Changes to a helical minibinder against human C11orf68

The starting design is an 85-residue minibinder that lays its second and third helices against the target, human UPF0696 protein C11orf68. Every structure here is a prediction, and every verdict on binding is computed from those structures, not measured.

Target sequence: EDGFTAEHLAAEAMAADMDPWLVFDARTTPATELDAWLAKYPPSQVTRYGDPGSPNSEPVGWIAVYGQGYSPNSGDVQGLQAAWEALQTSGRPITPGTLRQLAITHHVLSGKWLMHLAPGFKLDHAWAGIARAVVEGQLQVAKVSPRAKEGGRQVICVYTDDFTDRLGVLEADSAIRAAGIKCLLTYKPDVYTYLGIYRANRWHLCPTLYESRFQLGGSARGSRVLDRANNVELT

Starting sequence: SPEEIREEIEELLEKAEELLEEAEKLFKEGVDPRKAKELLMEVFKLLWEALRLAEKLGNRELLERAYELLRRAWELLLKLRELLK

Co-folded model of the target and the binder:
């Protein structure tokens, strides 16, 4: 549809953050338990609100896997919000550069590769591959949305800790492709998420920094990555 | 008609603002943050529809009203996330 559907989905995603999560935490759980956990909680079967016949009886906002090196740090989100408010009333221009500087100043540096898949075996298989990559240390943190009543695509988010570290973001893309993922990936810094900046926004900002497209037999990375802000291919 | 669409947008925005004010009050009082979250989700649904219609109509005043309410709603949602996570 248009960008206003994306706004609704972004608000729903933020609301899901506030509900219970199903977490496999490699920092406290042996890697040998991962396969059983994946079998118990396939994302195509875990329901958002605990529907009859699902493996969960309680609402689930997200299903997540934390790697051994995961160190949670959201940064100064409250200070970010305050500075964003001041910026909007200051008369200063709002550009991708100002968003980048706000994120750096307030240490809100995380971002995520996103993939959207329909419920079913393909989704569960993709999630299992990502989860294994996290537990094995190739990725740090990932989450997947549970199944919604109305159906529709679910999202897998694969986090990186610093969107300004282009090499680190590209390494995460490579690790995702090594897990067998062939669908379109888009990368969005968390600063855009926290400030509620969607595709259709009044400043005409593009919250998607990178796109990654699988490339059969082509590049050393296994994908073609486009920098959306500069319309430049990185690979 | 254009006038019927404008009136629909105004009704959506009035309801959204009413619910947003209630959610802001619940948050400030600390009484029922889960209810405040529920009200906010309804606010976003109303604002999404108002924005969609206002964009089709090309009405800049209604678009600006919707964006201001959206900014307030998003600010409160983030505060609730920090409280409830």
């Amino acid at each position: 549809e248009d960008g206003f559907t994306a706004e609704h989905l972004a608000a729903e995603a933020m609301a899901a953050d506030m509900d219970p999560w199903l977490v496999f935490d490699a920092r406290t759980t042996p890697a040998t338990e991962l396969d059983a956990w994946l079998a118990k909680y396939p994302p195509s079967q875990v329901t958002r609100y605990g529907d009859p016949g699902s493996p969960n009886s309680e609402p689930v906002g997200w299903i997540a896997v934390y790697g051994q090196g995961y160190s949670p740090n959201s940064g100064d989100v409250q200070g970010l919000q305050a500075a964003w408010e001041a910026l909007q009333t200051s008369g200063r221009p709002i550009t991708p550069g100002t968003l980048r500087q706000l994120a750096i100043t307030h240490h809100v540096l995380s971002g995520k590769w996103l993939m959207h898949l329909a419920p079913g075996f393909k989704l569960d298989h993709a999630w299992a591959g990502i989860a294994r990559a996290v537990v094995e240390g190739q990725l740090q943190v990932a989450k997947v949305s549970p199944r919604a009543k109305e159906g529709g695509r679910q999202v897998i988010c694969v986090y990186t800790d610093d969107f300004t570290d282009r090499l680190g973001v590209l390494e995460a893309d490579s690790a995702i492709r090594a897990a067998g993922i062939k669908c379109l990936l888009t990368y969005k810094p968390d600063v855009y998420t926290y400030l509620g900046i969607y595709r259709a926004n009044r400043w005409h900002l593009c919250p998607t920094l990178y796109e990654s497209r699988f490339q059969l037999g082509g590049s050393a990375r296994g994908s073609r990555v486009l920098d959306r802000a500069n319309n430049v291919e990185l690979t | 008609s254009p006038e019927e669409i404008r009136e629909e947008i105004e009704e959506l925005l009035e309801k959204a603002e009413e619910l947003l004010e209630e959610a802001e009050k619940l948050f400030k009082e600390g009484v029922d943050p889960r209810k405040a979250k529920e009200l906010l989700m309804e606010v976003f649904k109303l604002l999404w529809e108002a924005l969609r219609l206002a964009e089709k109509l090309g009405n800049r005043e209604l678009l600006e009203r919707a964006y201001e309410l959206l900014r307030r709603a998003w600010e409160l949602l983030l505060k609730l996330r920090e409280l409830l996570k």

Binder helix 2 runs along the target from Phe4 to Asp19, where the binder's Arg34 and Lys37 form salt bridges. On helix 3, Trp74, Leu77, Leu78 and Arg81 gather around target Met14, while Tyr67 rests against target Arg202. Each variant is made from, and compared with, the best design so far, called the incumbent. Changes always refer to binder positions.

1. What do W48E and R52M do on helix 2? Together they are predicted to be neutral, so the starting design stays. Trp48 lies against target Phe4 and His8, whereas glutamate hydrogen-bonds to His8, gives up Phe4 and brings its negative charge near target Glu7. The polar gain may offset those costs. Position 52 has little contact with the target in either form.

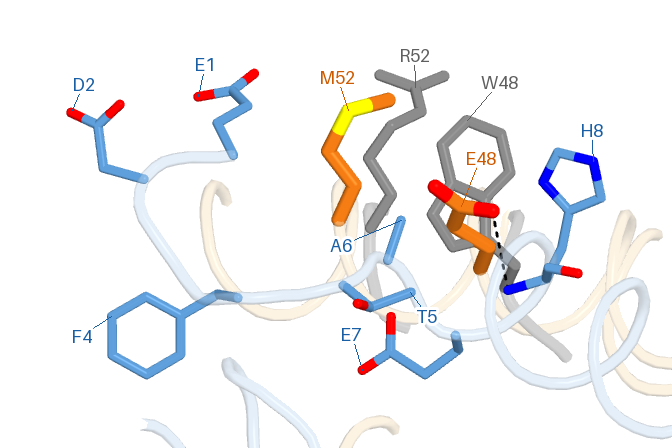
W48E and R52M, with old side chains in gray, new ones in orange and target residues, including Phe4, Glu7 and His8, in blue. Dashes in these pictures mark polar contacts in a single prediction; a bond that most other predictions lack is treated as absent in the text.

2. How do L70I and E75R fare on helix 3? The variant comes out slightly ahead in the prediction and becomes the incumbent. Glu75 sits near the similarly charged target Glu85, and arginine turns that likely repulsion into a salt bridge, although binder Arg71 loses its own bridge to Glu85. That trade may explain why the gain is small. Position 70 also shifts from target Tyr198 to Glu7, so neither change can take sole credit.

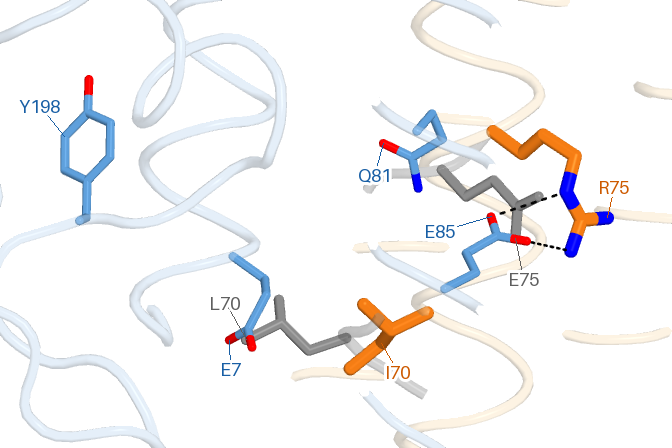
E75R and L70I, shown with target Glu7, Gln81, Glu85 and Tyr198.

3. What happens with L51M and R75E? The pair is predicted to impair binding slightly and is dropped. Met51 reaches target Phe4, where leucine only grazes target Thr5, but Glu75 again faces target Glu85 with a like charge in place of a salt bridge. Taken with the previous variant, this suggests that an acid suits position 75 poorly.

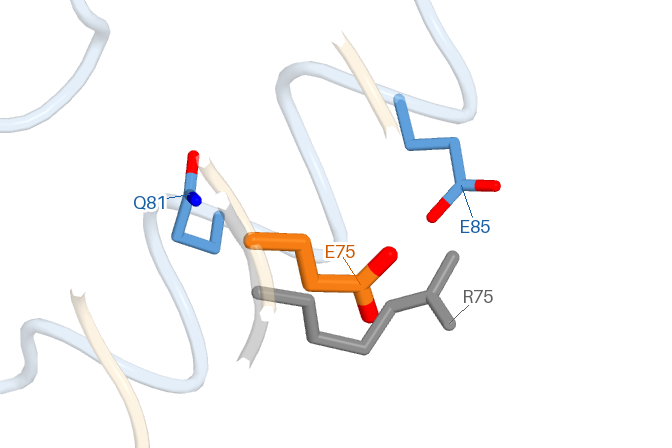
R75E beside target Gln81 and Glu85.

4. Where do W48T, L77I, L80Y and R81W leave the design? It finishes about level in the prediction, and the incumbent stands. The small Thr48 surrenders tryptophan's packing against target Gly3, Phe4 and Thr5, and Ile77 keeps target Met14 but lets go of Ala11 and Met18. Tyr80 settles against that same Met18, while Trp81 replaces the salt bridge to target Asp17 with a hydrogen bond and meets target Tyr194. The new aromatic contacts may compensate for the lost packing.

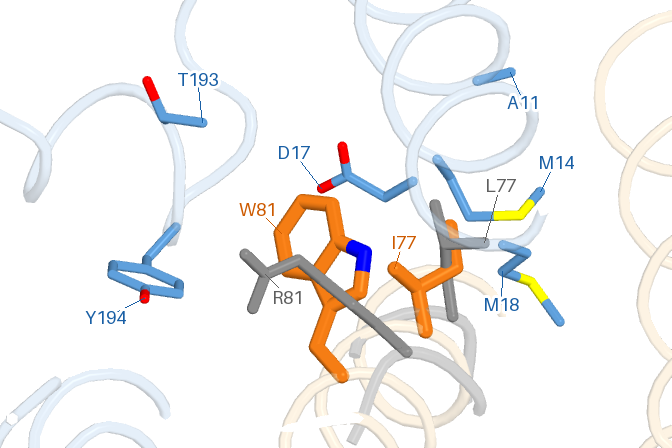
R81W and L77I among target Ala11, Met14, Asp17, Met18 and Tyr194.

5. What comes of combining E7K, E14K, K37R, Y67W and R75Q? This set is predicted to improve binding, and all of it is carried forward. Gln75 gives up the salt bridge to target Glu85 but lies against both that residue and target Gln81, with a backbone hydrogen bond to the latter. Binder Arg71 regains its bridge to Glu85, so a neutral polar neighbor may suit it. Arg37 and Trp67 keep their predecessors' partners, and Lys7 and Lys14 on helix 1 have no lasting contact with the target. The benefit cannot be assigned to any one change.

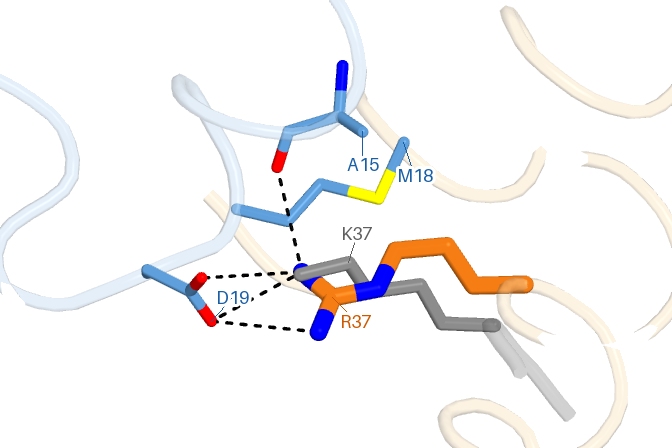
K37R next to target Ala15, Met18 and Asp19.

6. Does L78M make a difference? It is predicted to be neutral, and leucine is retained. Both side chains touch target Gln81 and Tyr194, with methionine exchanging target Val77 for Met14. This largely nonpolar patch seems to accept another hydrophobic side chain of similar size.

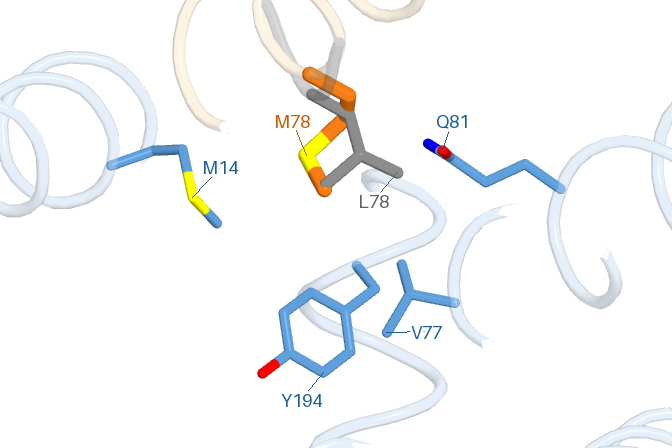
L78M with target Met14, Val77, Gln81 and Tyr194.

7. What is the effect of K7E, K14E and K85W? The variant comes out behind in the prediction and is set aside. The binder's last residue only brushes the target near Asp17, whether lysine or tryptophan, and positions 7 and 14 still have no stable partner. Elsewhere, binder Trp48 loses target His8, and binder Glu64 loses its salt bridge to target Arg202. The added negative charge may be unwelcome near an acidic target surface, but contacts at the changed positions do not explain the result.

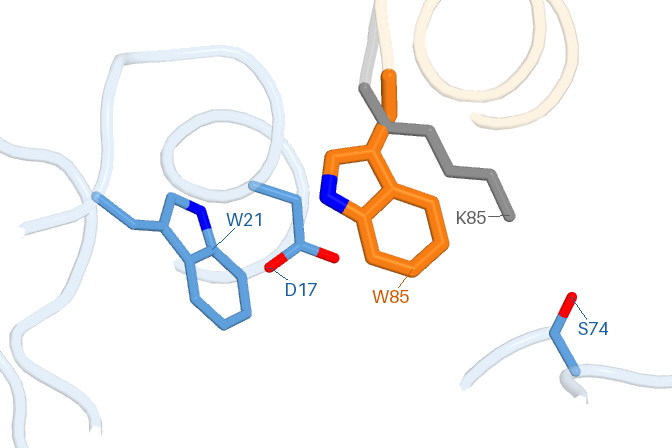
K85W near target Asp17, Trp21 and Ser74.

8. And if K7E and K14E come with R71K? That combination is predicted to be deleterious, so the incumbent holds. Lys71 preserves the salt bridge to target Glu85, but binder Trp74 loses its contact with target Leu195 and its hydrogen bond to the backbone of target Tyr194. This variant and the previous one share the helix 1 charge reversals, which casts suspicion on them without isolating them.

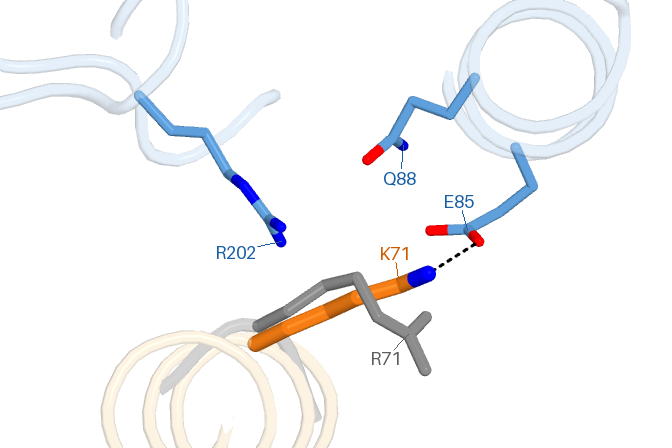
R71K alongside target Glu85, Gln88 and Arg202.

9. How does the design respond to K7E, I70V and K79R? The changes are predicted to be beneficial, giving a new incumbent. Positions 7 and 70 have no persistent target contact before or after, and position 79 merely skims target Gln81, so direct contacts offer little explanation. A subtle shift in seating is possible, since binder Trp48 gains a hydrogen bond to target His8 and binder Leu78 reaches target Met14. Glutamate at binder position 7 is evidently tolerable in this company.

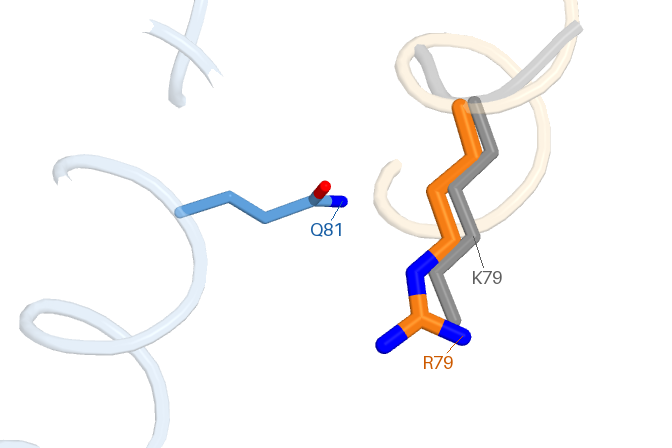
K79R and the nearby target Gln81.

10. What does L26K do on helix 1? Predicted binding is essentially unchanged, and the change is not kept. Neither leucine nor lysine engages the target from here, which probably explains why such different side chains fare alike.

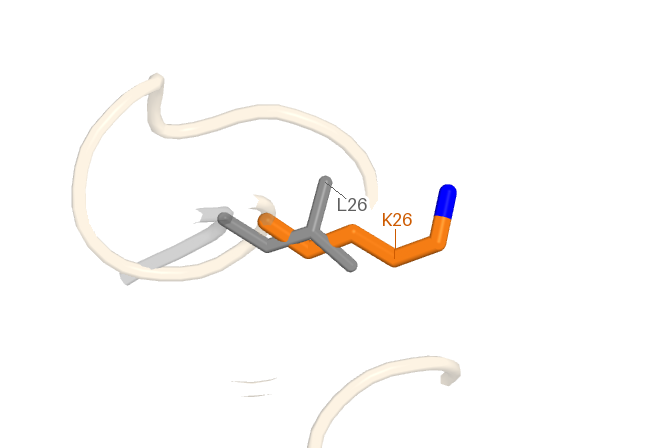
L26K, with no target residue close enough to be drawn.

11. What follows from R71Q alone? The prediction puts it on a par with the incumbent, which keeps its arginine. The salt bridge to target Glu85 disappears, and glutamine makes only glancing contact with target Trp84, Gln88, Leu195 and Trp203. The bridge thus appears dispensable here, perhaps because binder Gln75 gains a hydrogen bond to target Gln81.

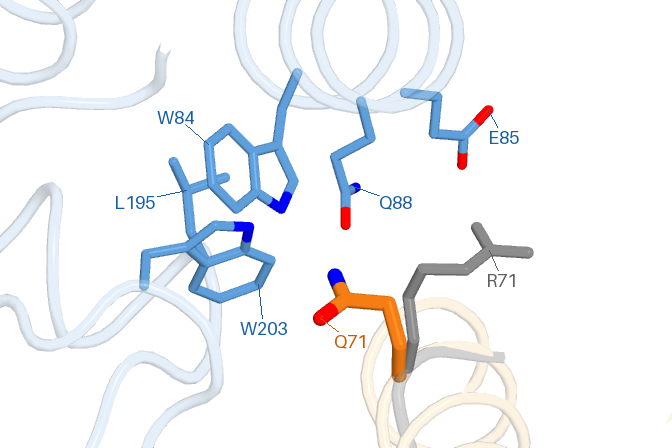
R71Q with target Trp84, Glu85, Gln88, Leu195 and Trp203.

12. How does L78N turn out? It comes out far behind in the prediction and is discarded. Leucine nestles among target Met14, Val77, Gln81 and Tyr194, and asparagine exchanges all that packing for a hydrogen bond to the Tyr194 backbone. Farther off, binder Arg34 loses its salt bridge to target Asp19. Since methionine is tolerated at position 78, the likely requirement is hydrophobic bulk: a small amide covers the patch poorly and is costly to remove from water.

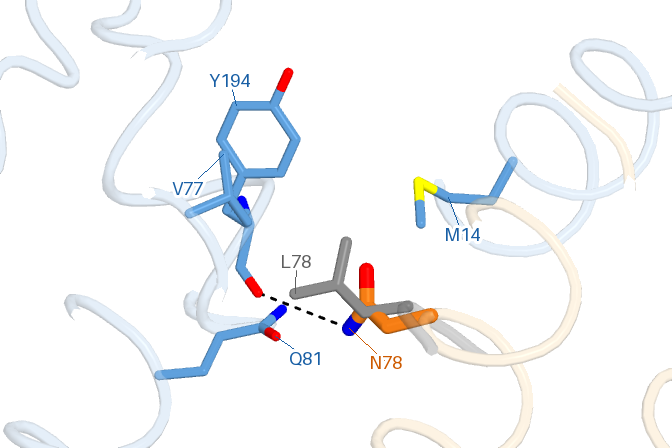
L78N amid target Met14, Val77, Gln81 and Tyr194.

13. What if R71Q is paired with Q75M? The pair is predicted to impair binding and is not adopted. Gln71 again lacks the bridge to target Glu85, while Met75 keeps target Gln81 but leaves Glu85 for target Trp84 and Leu195. Because R71Q alone is neutral, methionine seems to be the liability in this setting, possibly because it cannot offer glutamine's side-chain hydrogen bonds.

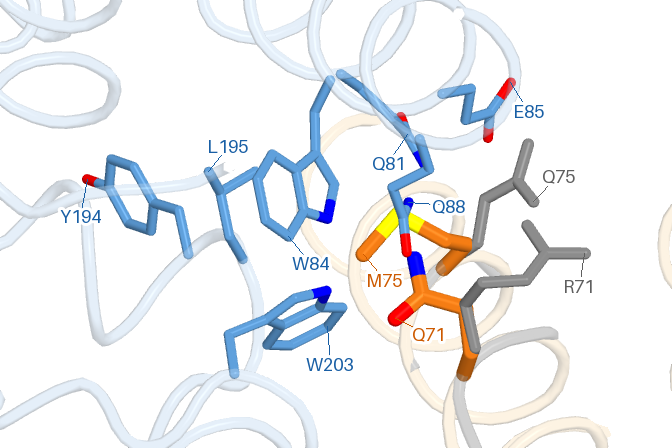
Q75M and R71Q facing target residues that include Gln81, Trp84, Glu85 and Leu195.

14. What about K45L together with Q75M? This variant is predicted to be neutral, leaving the incumbent in place. Leu45 touches target His8 just as lysine does, and Met75 rests on target Gln81 without the backbone hydrogen bond or the contact with target Glu85. Binder Arg71 is still present, which suggests that the design can spare either Arg71 or Gln75 more easily than both, though K45L may also contribute.

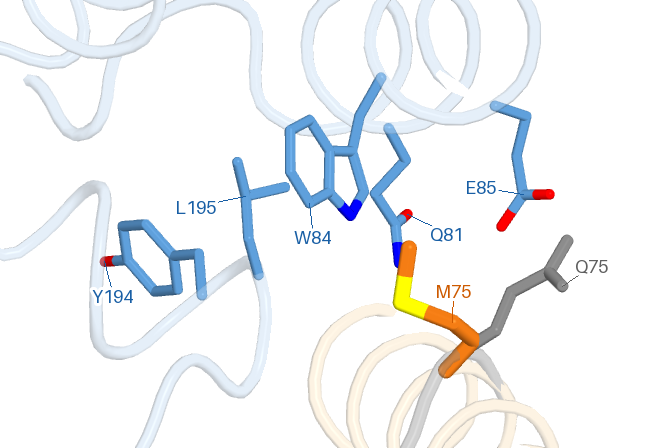
Q75M shown with target Gln81, Trp84, Glu85, Tyr194 and Leu195.

The best design overall is variant 9, which has a confidently modelled interface and comes out far ahead of the start in the prediction. Its net changes are E14K, K37R, Y67W, L70V, E75Q and K79R.

Final sequence: SPEEIREEIEELLKKAEELLEEAEKLFKEGVDPRKARELLMEVFKLLWEALRLAEKLGNRELLERAWELVRRAWQLLLRLRELLK

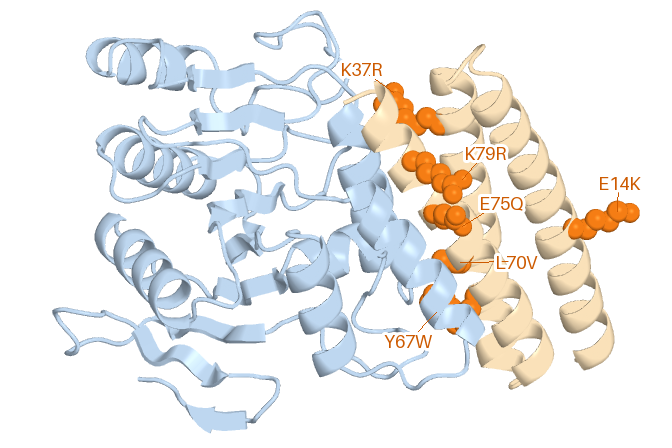
The final complex, with the target in pale blue, the binder in pale orange and the side chains that differ from the start as orange spheres.

Against this target, the predictions favor a hydrophobic center on binder helix 3, where Trp74, Leu77 and Leu78 surround target Met14. The clearest evidence is at position 78, which calls for a nonpolar side chain such as leucine or methionine. Trp74 is never varied, so its importance is inferred from its contacts. Binder Trp48 and Trp67 add aromatic packing around target Phe4, although Trp48 can be replaced without a net loss when other changes accompany it.

Around that center, the favored design sets basic side chains against target acids: binder Arg34 and Arg37 with Asp19, Arg81 with Asp17, and Arg71 with Glu85. It also has a neutral polar glutamine at position 75 and, on less direct evidence, lysine at position 14. The predictions argue against a small polar residue at 78, against giving up Arg71 and Gln75 together and, more tentatively, against an acid at 75 or acids at both 7 and 14.